# Editing a nanobody against an Enterobacter kobei cytochrome

The target was a cytochrome from Enterobacter kobei, possibly a single domain of it: MNFEEMISALTPHREEVSIKGFKFYARPMTVQEFGEFFYAGKSEKDRNDLMILNCIQNEAGEKVFTDIEQISKLYTTVRSQLAHAVTKASILSDESPDETEKN

The starting binder was this nanobody, numbered sequentially rather than by an antibody scheme: QVQLVETGGGLVQAGGSLRLSCAASGNTDGIIISGWFRQAPGKQRELVAAIFAGDWTFYADSVKGRFTISRDNTKGSVYLQMNSLKPEDTAVYYCAAIQLNDDGTRTRYWGRGTQVTVSS

Computed backbone of the complex, before any changes:
């Protein structure tokens, strides 16, 4: 087992997505984020934007987007791909992200 | 504990339709996402469609406009209506669900899968 295999086995799964040569990494939504993003009455666009804002990272694990206006400027197909990655990551994760966000 | 069972797969000609069902049994309180994945031979399992609490839905681009995910809350069942089927839709289709537990953790469940074969 090499170091990359060890880290993959011991850290939460992230979904890698490549869009026009740019790489993005989607972490799973936390338990709190599920509750906050999926209230009745939020539009599909608003839910997708919240998932992208909070869960899309660069390779180093830093958030790529810092406000909703940045996401609003993206092509609809790009937003769809990013939200897809967050959704997939959230279903495939074996562990709650809340445990990885504790002090 | 939740158990998921898929039904409705089979052989169909291109352009045809199938409806997959995912029956959930056991304690289904707290399920927040249900979804369908598929896996073709030699490929990784891919997300096809998901339905969230509050009936928000999500679709892969490859199936958008052809597939519809839905839920019957009285039966506790999730459905995938697949129209305009293409040979590239051939795969084993798996139902999945995410349940929030009382302690704030979550558990993922998989069904055993159902084969969908689309002949040209």

Nothing here was measured at the bench; every structure and every effect on binding is a computed prediction.

## Design 1: W56F

The W56F variant brought no predicted gain or loss. In the binder's CDR2 loop, Trp56 had spread across the target's Phe38, Glu44, Arg47, Asn48 and Met51. The smaller phenylalanine kept only Phe38 and Arg47, and the binder's Arg108 lost a hydrogen bond to the backbone of target Ser93. Tryptophan's extra reach apparently added little. The starting design remained the current lead.

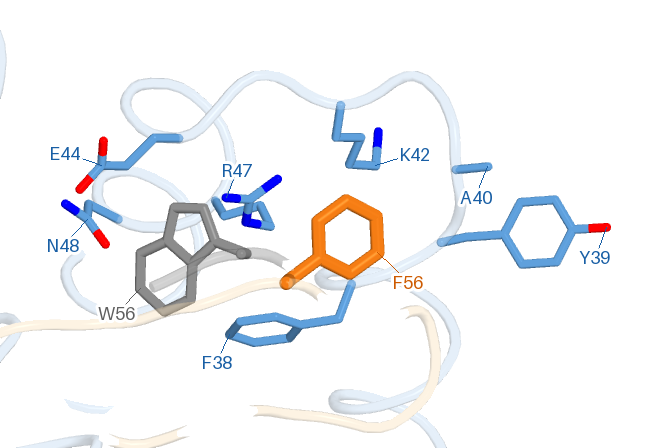
W56F near target Phe38, Glu44 and Arg47, with the old side chain in gray, the new one in orange and target residues in blue. Only one of the repeated predictions is pictured each time, with dashes for its possible hydrogen bonds; the text follows the consensus of the predictions, so the two can differ.

## Design 2: G104M

Judged against the current lead, G104M conferred no change in predicted binding. Gly104, in the binder's CDR3, had only grazed target Val31, whereas methionine laid a hydrophobic side chain against it. Binder Ala53 also met target Tyr39, while binder Arg108 lost its bond to the target's Ser93 backbone. The added contact gave no net benefit, and the edit was left behind.

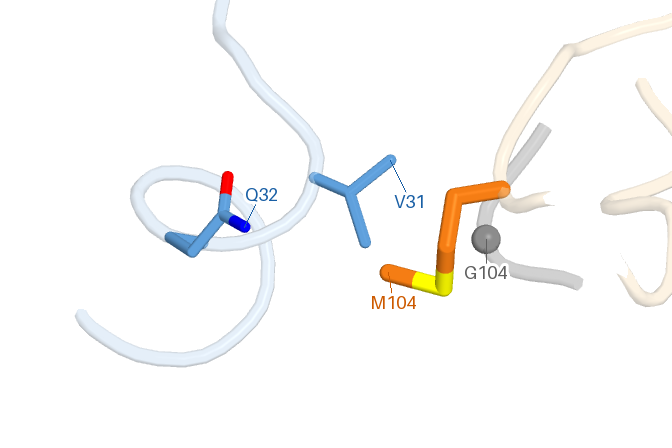
G104M beside target Val31 and Gln32.

## Design 3: I32R and R106E

With I32R and R106E, predicted binding weakened. The binder's Ile32, in CDR1, had rested on target Phe34, and its Arg106, in CDR3, had hydrogen-bonded to the backbone of target Met29. The variant could not be placed reliably and was dropped. Glutamate cannot donate a hydrogen bond as arginine does, which offered one explanation, but either edit could have been responsible.

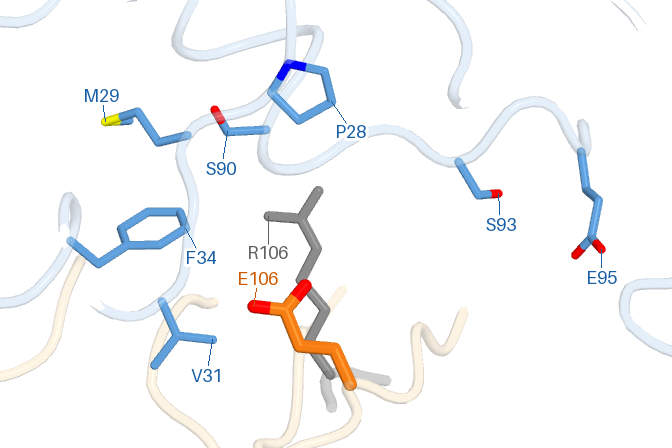
R106E with target Met29, Val31, Phe34 and Glu95.

## Design 4: F58W

Once F58W was introduced, the modelled interaction weakened. Phe58, in the binder's CDR2, had sat against Ala83 and His84 on a target helix. No dependable binding arrangement emerged for the variant, so its contacts were unknown. The larger indole ring may have been hard to fit against that helix, and phenylalanine stayed.

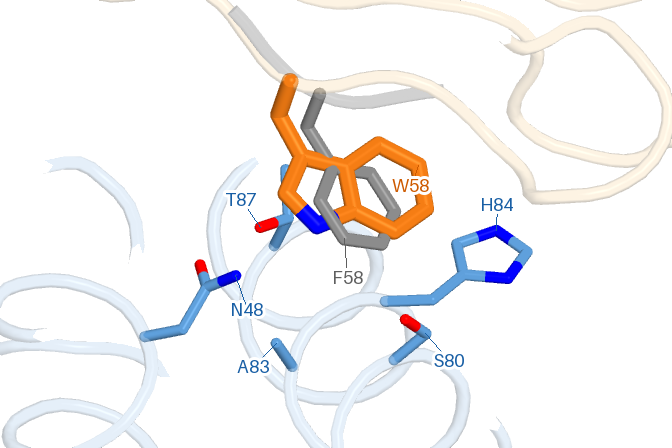
F58W beside target Ala83, His84 and Thr87.

## Design 5: F58K

The F58K variant came out level with the current lead in the predictions. Lysine kept the contact with target Ala83, gave up His84 and hydrogen-bonded to target Asn48, while binder Ala53 picked up target Tyr39. Position 58 therefore seemed not to need an aromatic ring, with a polar contact perhaps making up for lost packing. The edit was not kept.

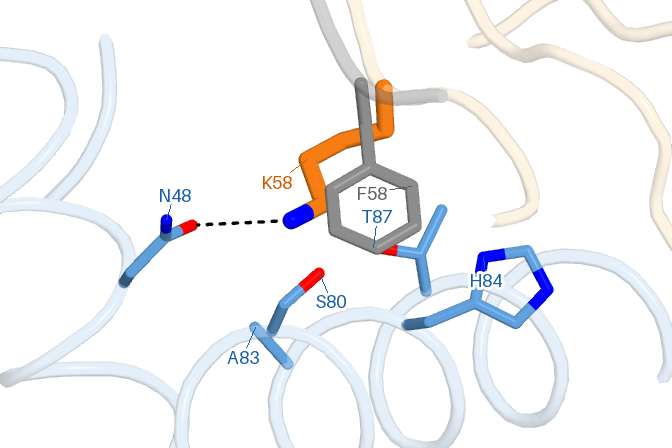
F58K with target Asn48, Ala83 and His84.

## Design 6: F58Y and G104Y

Compared with the current lead, F58Y and G104Y together diminished predicted binding. The first added a hydroxyl to the ring facing target Ala83 and His84, and the second replaced a flexible glycine near target Val31 with a bulky aromatic. Either could have crowded the interface, but the variant's position was too uncertain to tell. Both were discarded.

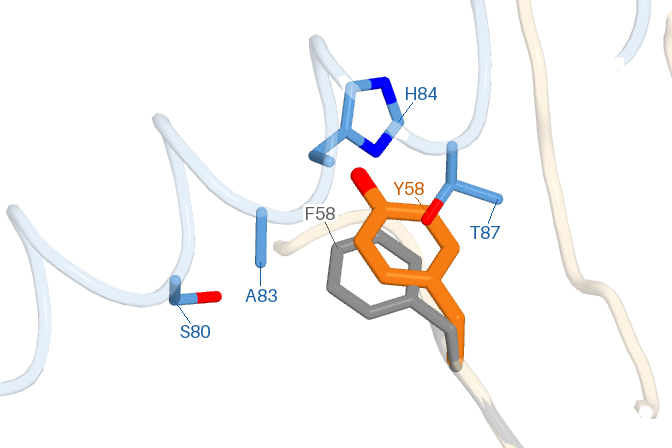
F58Y, with the variant laid onto the earlier design's pose, near target Ala83, His84 and Thr87.

## Design 7: W56F and I98V

With W56F and I98V, predicted binding improved. The binder's Phe56 now lay against target Phe38 and Tyr39, trading tryptophan's broad footprint for an aromatic cluster. In CDR3, Val98 kept the contact that isoleucine had made with target Ile91, and binder Arg108 joined it there.

Since W56F alone had been neutral, the gain pointed to I98V or to the combination. Trimming one carbon may have let the binder settle more snugly around Ile91. This design became the current lead.

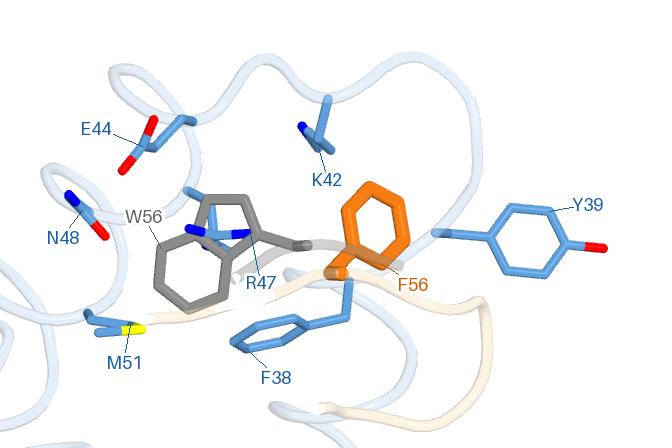
W56F with target Phe38, Tyr39 and Arg47.

## Design 8: F52K and R106K

Once F52K and R106K were introduced, the predicted interaction weakened sharply. The binder's Phe52, in CDR2, had nestled among target Phe34, Phe38 and Thr87, while its Arg106 had bonded to the backbones of target Met29 and Ser90. The variant had no trustworthy placement and was rejected. Lysine plausibly suited neither site, bringing charge to an aromatic patch at one and lacking arginine's forked hydrogen-bonding group at the other.

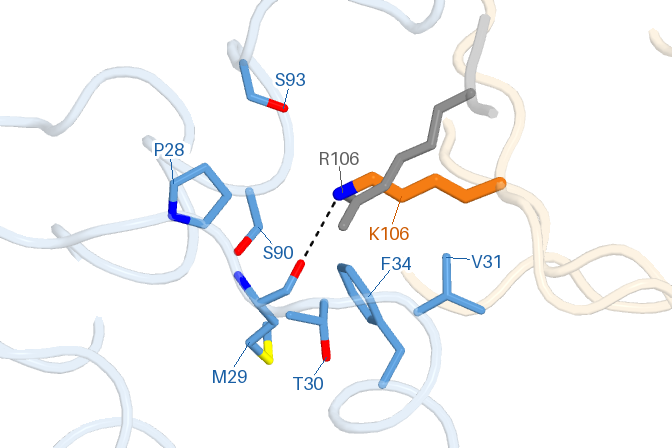
R106K near target Met29, Phe34 and Ser90.

## Design 9: I32R

The I32R variant was predicted to bind about as well as the current lead, and was not adopted. Arginine only brushed target Phe34, where isoleucine had packed against it, but binder Leu100 gained a contact with that ring, possibly compensating. Although the lead had changed since design 3, this tolerance made R106E the likelier cause of that earlier loss.

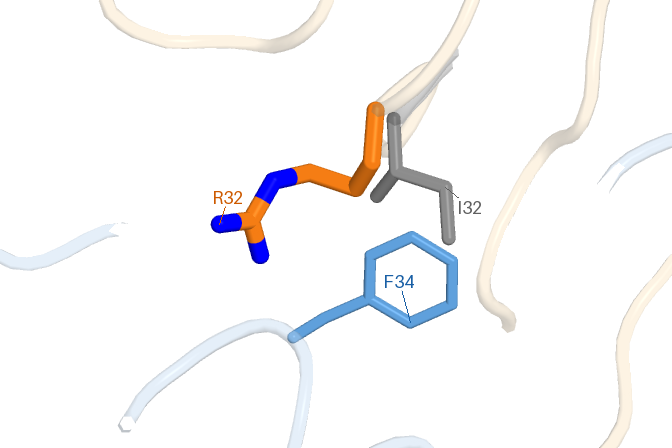
I32R beside target Phe34.

## Design 10: R106L

Judged against the current lead, R106L greatly diminished predicted binding and was dropped. Leucine's side chain could not replace arginine's hydrogen bonds to the target backbone at Met29 and Ser90, and the modelled binder found no convincing place to sit. As a lone edit, this tied the loss directly to position 106, suggesting that arginine's polar tip anchored CDR3.

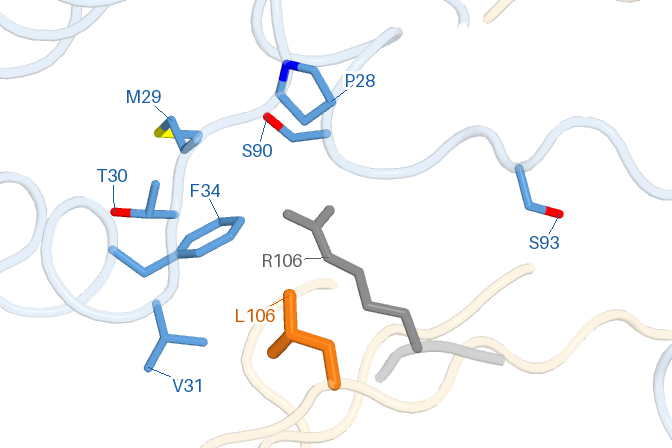
R106L with target Met29, Val31 and Ser90.

## Design 11: Y109F

With Y109F, predicted binding held steady. Neither tyrosine nor phenylalanine at this position in the binder's CDR3 made a lasting contact with the target, so removing the hydroxyl presumably took nothing from the interface. The current lead kept its tyrosine.

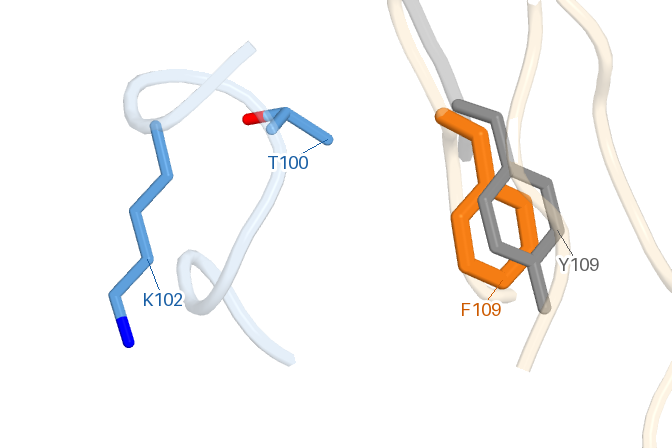
Y109F with target Thr100 and Lys102.

## Design 12: R106L and T107D

Once R106L and T107D were introduced, the modelled interaction weakened. The binder again gave up the arginine that bonded to target Met29 and Ser90, while its CDR3 neighbour Thr107 had no regular target contact to lose. The complex was too uncertain to show what either new residue did. An adjacent aspartate did not make up for the missing arginine, and neither edit was retained.

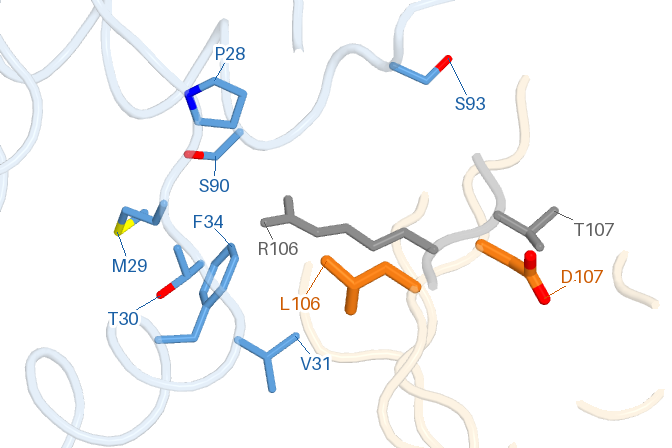
R106L and T107D near target Met29, Phe34 and Ser90.

## Design 13: A53P and L100V

The A53P and L100V variant was a keeper, predicted to bind the target better. In the binder's CDR2, Pro53 skimmed target Phe38 just as alanine had, and in CDR3, Val100 leaned on target Val31 just as leucine had. The contacts thus did not explain the gain. Proline and the beta-branched valine both restrict backbone motion and might have steadied the loops, though neither was tried alone. Both passed into the new current lead.

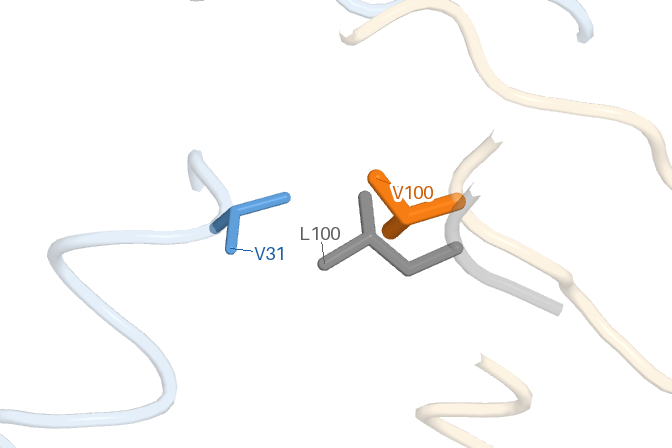
L100V beside target Val31.

## Design 14: I32V and R106H

Set against the current lead, I32V and R106H conferred much poorer predicted binding and were discarded. The binder's Val32 preserved the contact with target Phe34. Its His106 settled against target Val31 and Phe34, losing arginine's hydrogen bond to the Met29 backbone and its contact with Glu95. The edits were not separated, but histidine's shorter reach looked the more likely problem.

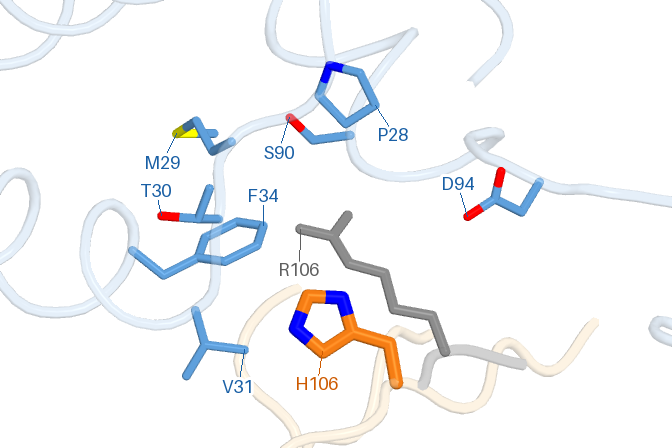
R106H with target Met29, Val31 and Phe34.

## Design 15: F58D

With F58D, predicted binding improved greatly. The binder's Phe58 had lain against target Ala83, His84 and Thr87. Aspartate let go of Ala83, kept the other two and added a hydrogen bond to His84. Nearby, binder Asp61 switched its hydrogen bond from target Ser80 to Gln81, binder Lys64 took over Ser80, and binder Phe56 reached target Glu44.

A short hydrogen-bond acceptor seemed to suit this polar stretch of helix. That reading also fitted the earlier designs, in which bulky tryptophan did worse and lysine, a long donor, merely broke even. This became the current lead.

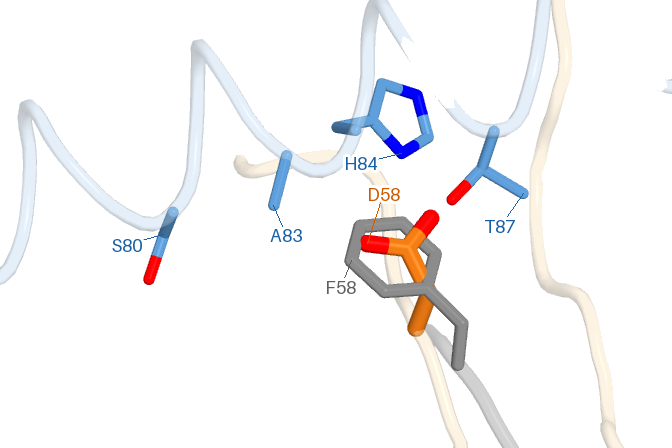
F58D beside target Ser80, Ala83, His84 and Thr87.

## Design 16: F52D and Y109F

Once F52D and Y109F were introduced, the predicted interaction weakened severely, leaving no reliable picture of the complex. Y109F had been harmless in an earlier lead, so suspicion fell on F52D. The binder's Phe52 had packed among target Phe34, Phe38 and Thr87, a largely hydrophobic setting in which a carboxylate would probably be costly to bury. Both edits were dropped.

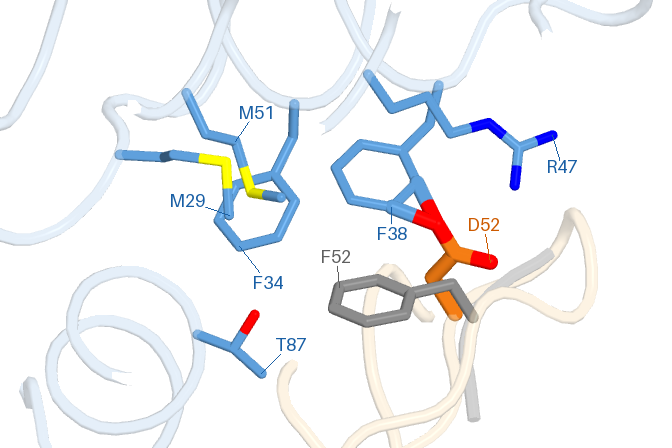
F52D with target Phe34, Phe38 and Thr87.

## Design 17: G104I and Y109R

The G104I and Y109R variant neither gained nor lost predicted binding. In the binder's CDR3, Ile104 made only glancing contact with target Val31 and Glu95, and Arg109 found no consistent partner. New backbone hydrogen bonds linked binder Arg106 to target Glu95 and binder Arg108 to target Asp94, without evident benefit. The current lead stood.

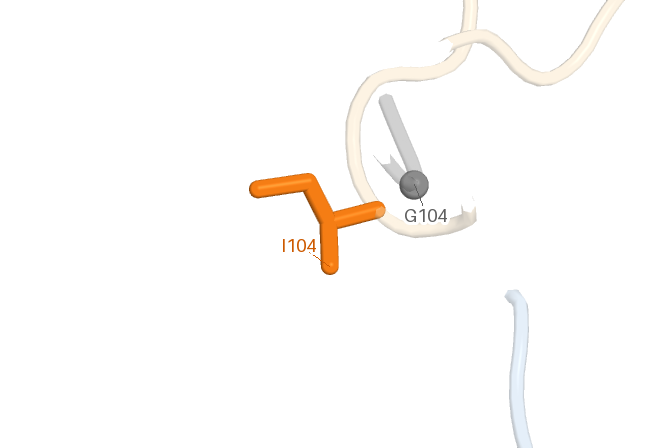
G104I, with no target residue close enough to be drawn.

## Design 18: D58F and R106M

Judged against the current lead, D58F and R106M conferred far weaker predicted binding and were rejected. The binder's restored Phe58 covered target Met51, Ala83, His84 and Thr87 but lost the hydrogen bond to His84. Its Met106 lay on target Val31 and Phe34, giving up arginine's bond to Met29 and salt bridge to Glu95.

Hydrogen bonds from binder Leu47 to target His84 and from binder Asp61 to target Gln81 also vanished, although binder Arg108 gained contacts with target Ser90 and Ser93. Each edit's share was unclear, but extra hydrophobic packing seemed a poor exchange for specific polar bonds.

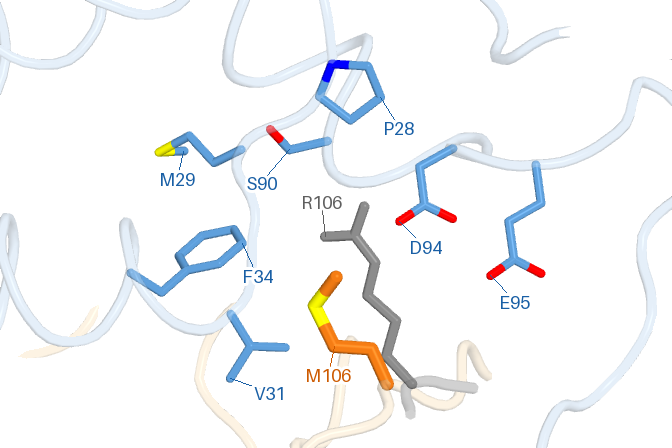
R106M near target Met29, Val31, Phe34 and Glu95.

## The final design and what the target wants

The best overall was design 15, carrying A53P, W56F, F58D, I98V and L100V. It was predicted to bind far better than the starting nanobody, with moderate confidence in the modelled interface.

Its sequence was: QVQLVETGGGLVQAGGSLRLSCAASGNTDGIIISGWFRQAPGKQRELVAAIFPGDFTDYADSVKGRFTISRDNTKGSVYLQMNSLKPEDTAVYYCAAVQVNDDGTRTRYWGRGTQVTVSS

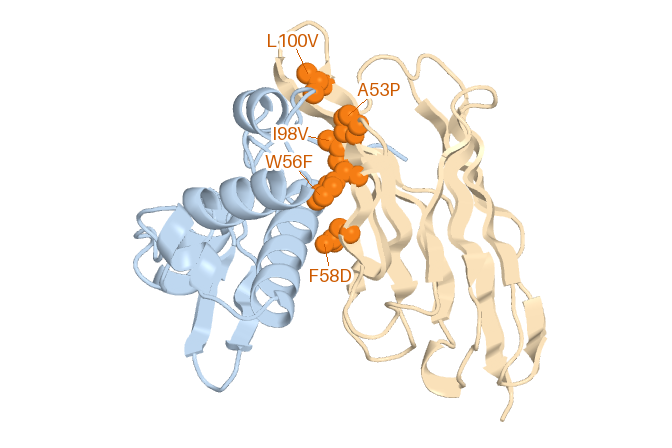
The whole final complex, with the target in pale blue, the binder in pale orange and side chains that differ from the start as orange spheres.

The predictions favored a hydrophobic centre with well-placed polar anchors. In that centre, binder Phe52 met target Phe34, Phe38 and Thr87, while binder Ile33, Phe37, Val98 and Trp110 covered the target's Ile91 and Leu92. Phenylalanine sufficed at binder position 56, and valines at 98 and 100 and proline at 53 were favored as parts of paired edits.

The clearest anchors were binder Arg106, reaching the target's Met29 backbone and Glu95, and binder Asp58, bonding to target His84. The binder's framework residues Leu47, Asp61 and Lys64 engaged the same helix as Asp58, and its Arg108, never edited, paired with target Asp94.

Every design that replaced Arg106, put a charge at 52 or enlarged the ring at 58 was predicted to bind worse, though many carried a second edit. Binder positions 32, 104 and 109 tolerated some changes without rewarding them. Above all, the predictions favored an aromatic ring at 52, a short acidic side chain at 58 and arginine at 106.